# Shaping a nanobody against guanylate kinase

The target is a guanylate kinase from Eubacteriales: MNKLICLMGKSCTGKDTIYKRLVADKELNLNILVPYTTRPIRKNELSGIEYHFVSEEEYEKFALEGAILEDRAYNTAHGIWRYFTIRDEQMISSDGNYIYIGTLEAYNKLKEKLGDDKVLPVYIEVDDSIRIDRAVRREHKQAEPKFVEMCRRFLADTEDFSDENLEAAGIKDRFRNEDLDECLSEVKAYIVRNTIGHQG

The starting binder is a 113-residue nanobody: QVQLQESGGGLVQAGGSLRLSCAASGNIEDLAMIGWYRQAPGKEREFVAAIGYNSNTNYADSVKGRFTISRDNAKNTVYLQMNSLKPEDTAVYYCASWFGTYWGQGTQVTVSS

Residues are numbered sequentially along each chain, not by an antibody scheme. All structures and binding outcomes here are computed, and none is measured.

The site includes a target helix carrying Y19, K20, R21, V23 and A24, the loop after it (K26 to I32), and a second loop (L46 to I49). At the start, the binder's E29 and D30 form salt bridges with the helix, while its W98 and F99 lie against the helix and neighbouring isoleucines. Binder framework residues Y37, F47 and W103 meet the second loop.

## 1. Y53->E and F99->L

Binder Y53, in CDR2, grazes target V23, A24 and K26. Binder F99, in CDR3, rests on target K20, I49 and E50.

The pair gives a predicted loss, and the starting design remains the running best. No reliable binding arrangement emerges, so neither substitution can be singled out.

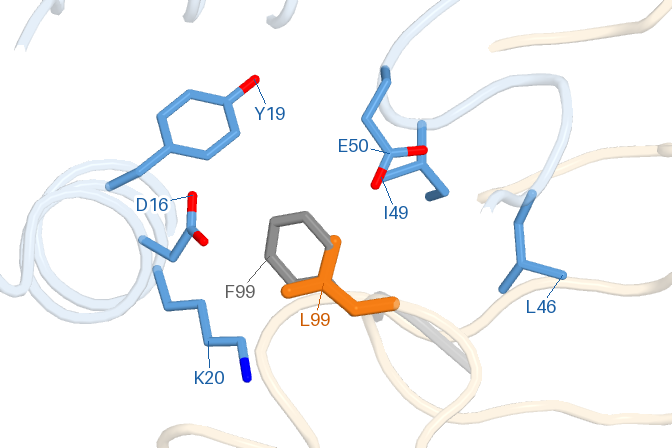
F99->L near target K20, I49 and E50, with the old side chain gray, the new one orange and target residues blue. Each close-up shows one of several predicted models, with close polar atoms joined by dashes; some don't hold up in repeat predictions, and the text doesn't count them.

## 2. M33->W and Y53->I

Binder M33, in CDR1, leans on target I32, while Y53 skims the helix's end.

The result is a large predicted gain, and both substitutions carry forward. W33 covers target V23 and I32 and hydrogen-bonds to the V23 backbone. I53 just brushes target A24, and binder W98 gives up target K20 and V23. Tryptophan's broad ring and NH group plausibly suit this patch, though the credit belongs to the pair.

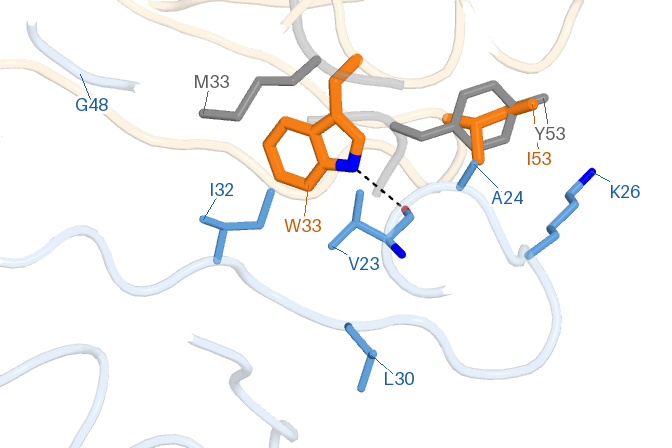
M33->W and Y53->I beside target V23, A24, K26 and I32.

## 3. N54->D

In the running best, CDR2 residue N54 hydrogen-bonds to target N29 and the backbone of target K26.

A large predicted loss follows, with no dependable placement of the binder. Aspartate keeps asparagine's shape but adds charge and cannot donate a hydrogen bond, suggesting that the amide matters.

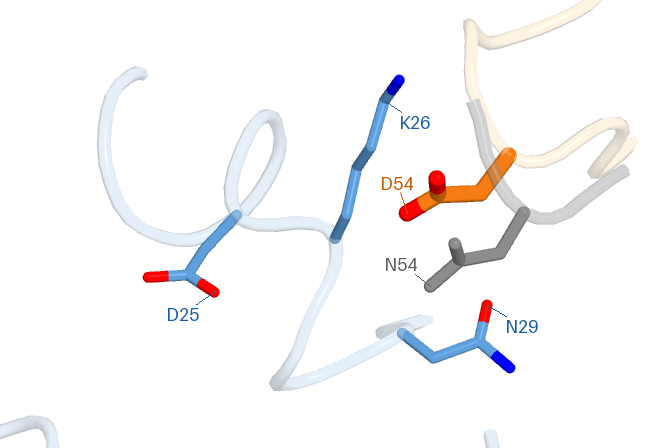
N54->D beside target D25, K26 and N29.

## 4. A32->L and N58->S

Binder A32 sits against target A24. Binder N58, in CDR2, lightly touches target I32, V34 and H52.

Together they bring a large predicted loss and leave the docking uncertain. Leucine may crowd the helix, but the serine could also contribute.

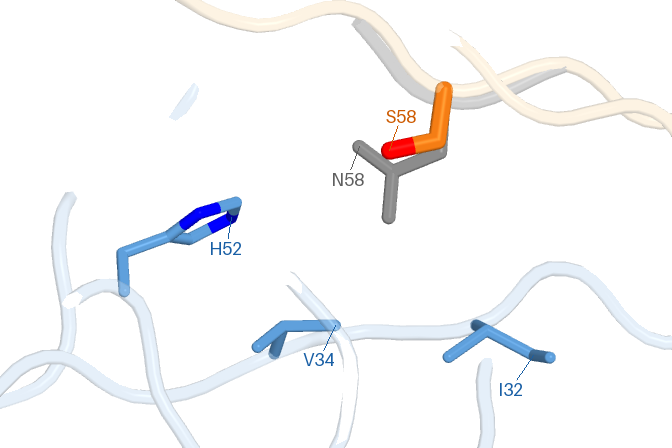
N58->S, overlaid on the earlier design's pose, near target I32, V34 and H52.

## 5. F99->Y

Binder F99 now lies against target K20 and I49.

This mutant is a predicted loss. Tyrosine keeps both contacts, and binder W98 regains target K20 and V23, so the contacts do not explain it. The added hydroxyl may be costly to bury.

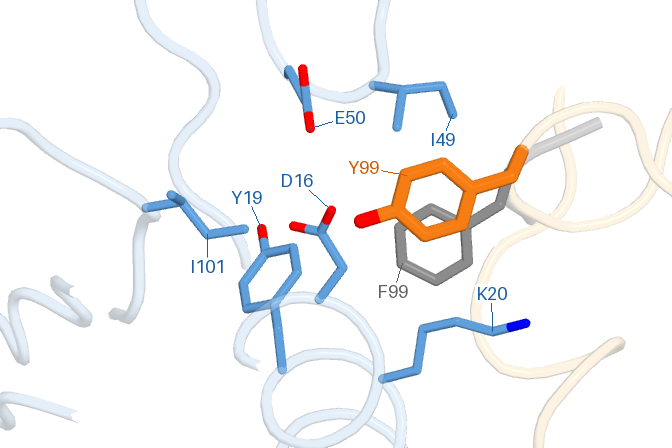
F99->Y among target D16, Y19, K20, I49 and E50.

## 6. W98->I

Binder W98 nestles against target I32 and I49.

Predicted binding is essentially unchanged, and the running best keeps tryptophan. I98 only grazes target I49, but binder F99 picks up target V23, perhaps compensating.

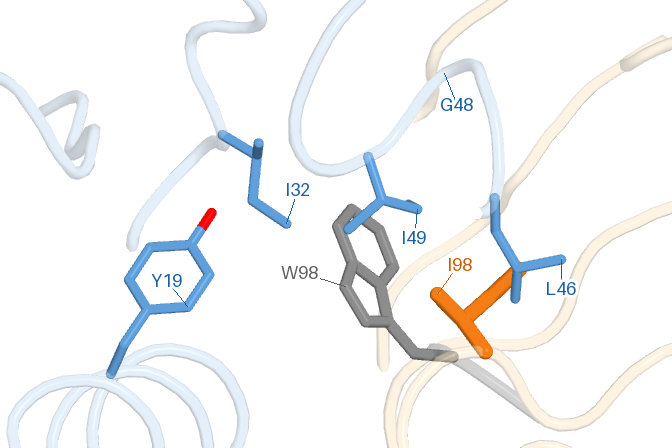
W98->I near target Y19, I32 and I49.

## 7. N54->F

Binder N54 lies against target N29, hydrogen-bonding to it and the K26 backbone.

The predicted loss is large, and the complex has no convincing arrangement. Phenylalanine adds bulk and, like aspartate, lacks the amide that probably anchors CDR2.

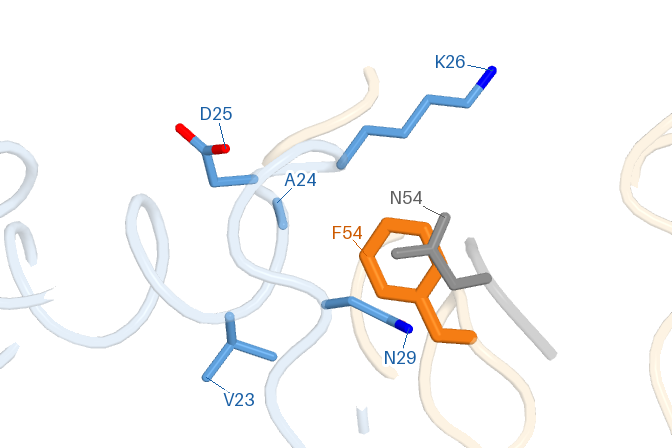
N54->F near target D25, K26 and N29.

## 8. F99->K

Lysine replaces the binder ring that rests on target K20 and I49.

The outcome is a predicted loss. K99 keeps I49 and forms salt bridges with target D16 and E50. Binder E29 and W33 gain contacts, while W98 leaves target I32. The new charge pairs may not repay the cost of stripping water from lysine and losing a nonpolar ring.

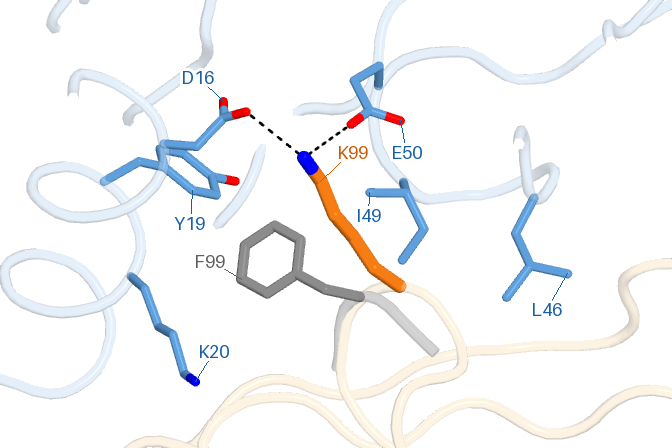
F99->K among target D16, K20, I49 and E50.

## 9. E29->Q and A32->P

Binder E29 forms a salt bridge with target R21, and binder A32 meets target A24.

These CDR1 substitutions produce a large predicted loss, with no trustworthy docking. Glutamine removes a charge and proline constrains the backbone, and either could be responsible.

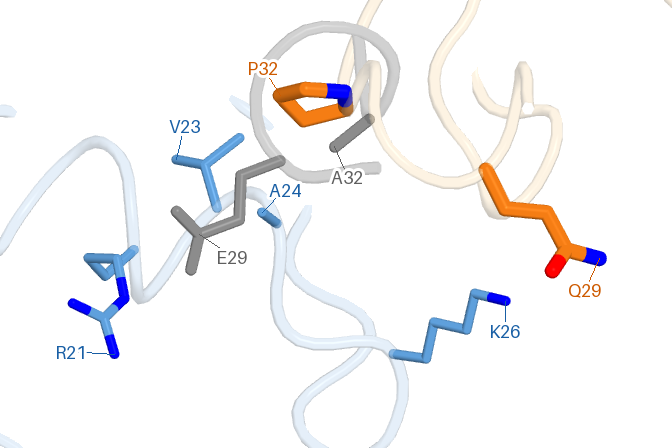
E29->Q and A32->P near target R21, V23, A24 and K26.

## 10. F99->L and G100->R

Binder F99 contacts target K20 and I49, while its neighbour G100 just reaches target L46.

The mutant shows a predicted loss. L99 retains only K20, and R100 finds no lasting partner. Reduced packing or the loss of glycine's flexibility might explain it.

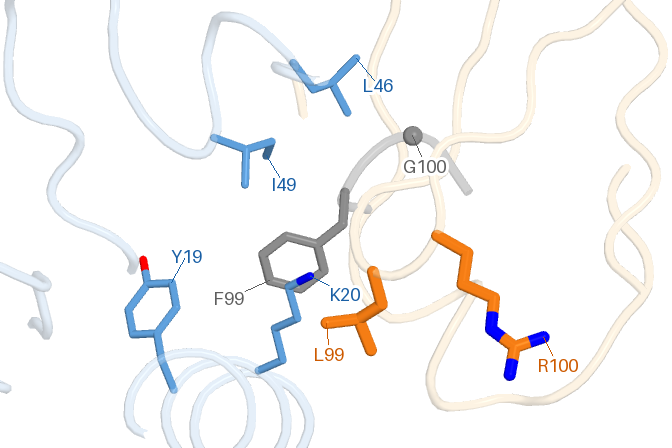
F99->L and G100->R near target Y19, K20, L46 and I49.

## 11. I28->E

Binder I28, in CDR1, has no persistent contact with the target.

Glutamate delivers a predicted gain and joins the running best. It forms a salt bridge with target K26, probably adding attraction without sacrificing any packing against the target.

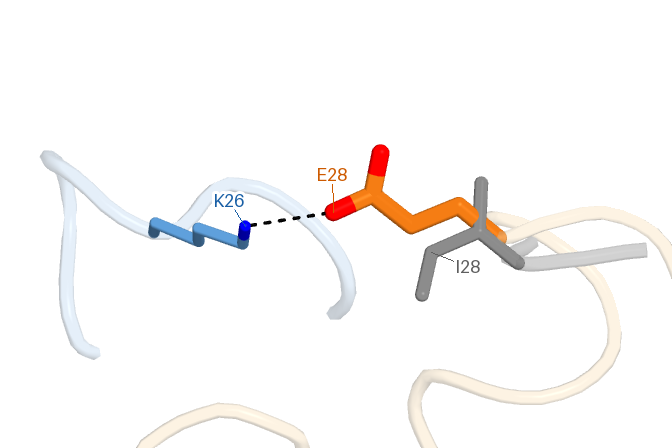
I28->E beside target K26.

## 12. N54->I

Binder N54 still holds target N29 and the K26 backbone through hydrogen bonds.

Isoleucine causes a large predicted loss, leaving the binder's position unresolved. Acidic, aromatic and aliphatic replacements all fare alike, which points to the missing amide.

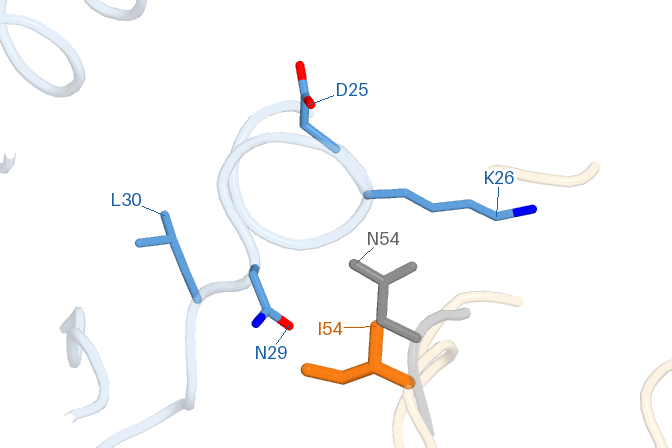
N54->I near target D25, K26, N29 and L30.

## 13. W98->T

In this running best, binder W98 presses on target I32.

The change comes out as a predicted loss. T98 makes no sustained target contact. Since isoleucine was tolerated in an earlier background, the position may need nonpolar bulk more than an aromatic ring.

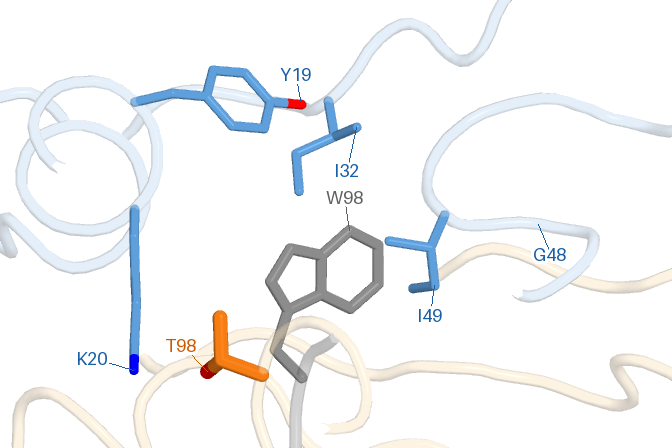
W98->T near target Y19, I32 and I49.

## 14. G52->L and F99->L

Binder G52, in CDR2, has no regular target partner. Binder F99 covers target Y19, K20 and I49.

The pair earns a predicted gain and becomes the running best. L52 lies against target N31 and I32, while L99 keeps I49. Binder W98 gains target Y19 and V23, binder E29 gains K20, and framework F47 loses S47, G48 and H52.

Filling the space beside glycine is a plausible cause. However, neither substitution is tested alone, and F99->L also appears in two mutants with predicted losses.

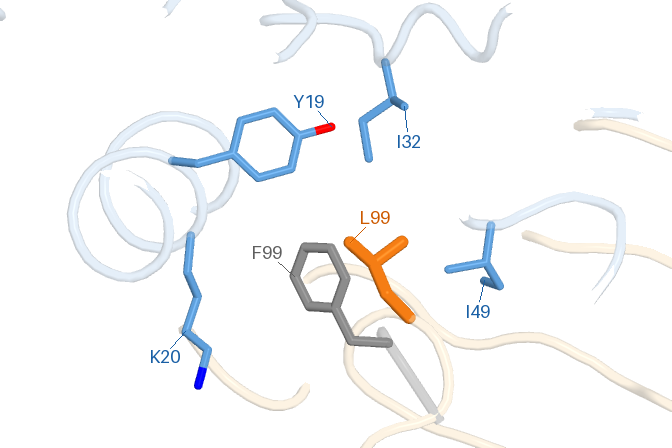
F99->L near target Y19, K20, I32 and I49.

## 15. I34->M

Binder I34, in CDR1, makes no steady contact with the target.

Methionine yields a predicted gain and is kept. It has no steady target contact either, so any explanation is indirect, perhaps altered packing within the nanobody.

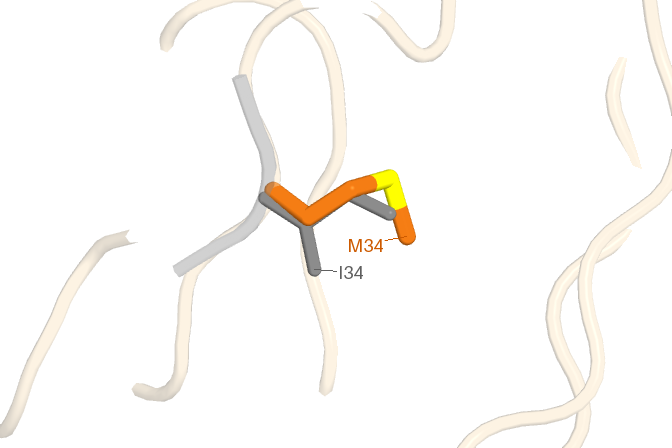
I34->M, with no target residue close enough to be drawn.

## 16. L52->M

Binder L52 rests on target N31 and I32.

Here the result is a predicted loss, so leucine stays. M52 keeps both contacts, but binder N56 no longer lies against target N31. Leucine's branched, less flexible side chain may support this local fit better.

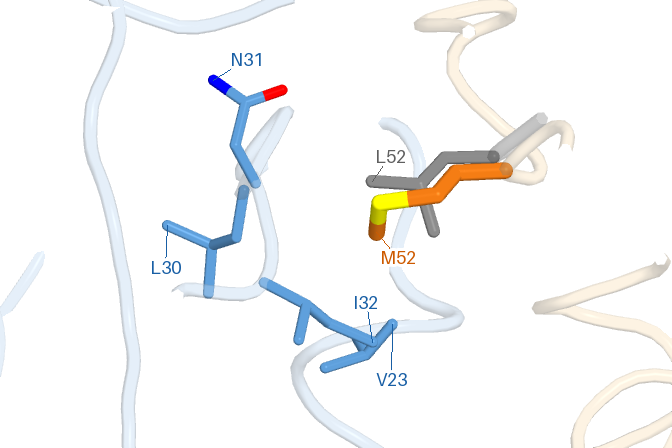
L52->M near target V23, L30, N31 and I32.

## The final design

The overall best is mutant 15: QVQLQESGGGLVQAGGSLRLSCAASGNEEDLAWMGWYRQAPGKEREFVAAILINSNTNYADSVKGRFTISRDNAKNTVYLQMNSLKPEDTAVYYCASWLGTYWGQGTQVTVSS

It carries I28->E, M33->W, I34->M, G52->L, Y53->I and F99->L. Together they give a large predicted gain over the start and a confidently modelled interface.

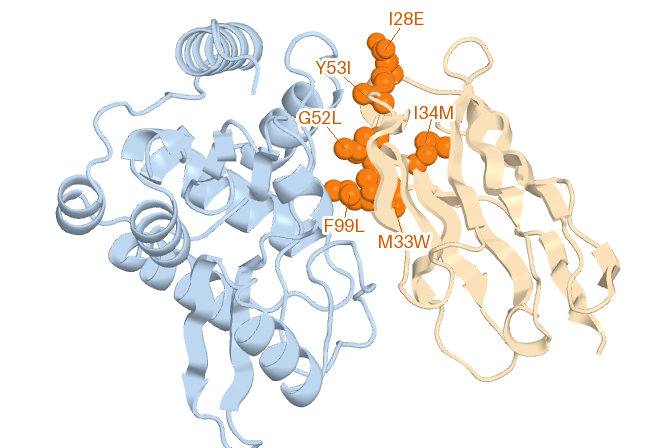
The final complex, with the target pale blue, the binder pale orange and side chains that differ from the start as orange spheres.

## What this target wants

The predictions favor a nonpolar centre with polar contacts around it. In the final model, binder W98 covers target Y19, K20 and V23, while W33 and L99 meet target I49. Binder L52 rests on target N31 and I32, and I53 on A24 and K26. Framework Y37, R45 and W103 gather around target L46. Methionine is favored at binder position 34, despite making no steady contact.

Acidic CDR1 residues appear to suit the target's lysines, with E28 pairing with K26 and D30 with K20. Asparagine is strongly favored at binder position 54, where it finally hydrogen-bonds to target N29, N31 and the L30 backbone. Binder N56 adds bonds to target N31 and Q90.

The predictions argue against replacing binder N54, or placing threonine at 98, tyrosine or lysine at 99, or methionine at 52. Keeping alanine at binder position 32, against target V23 and A24, also looks prudent, although that evidence comes only from paired substitutions.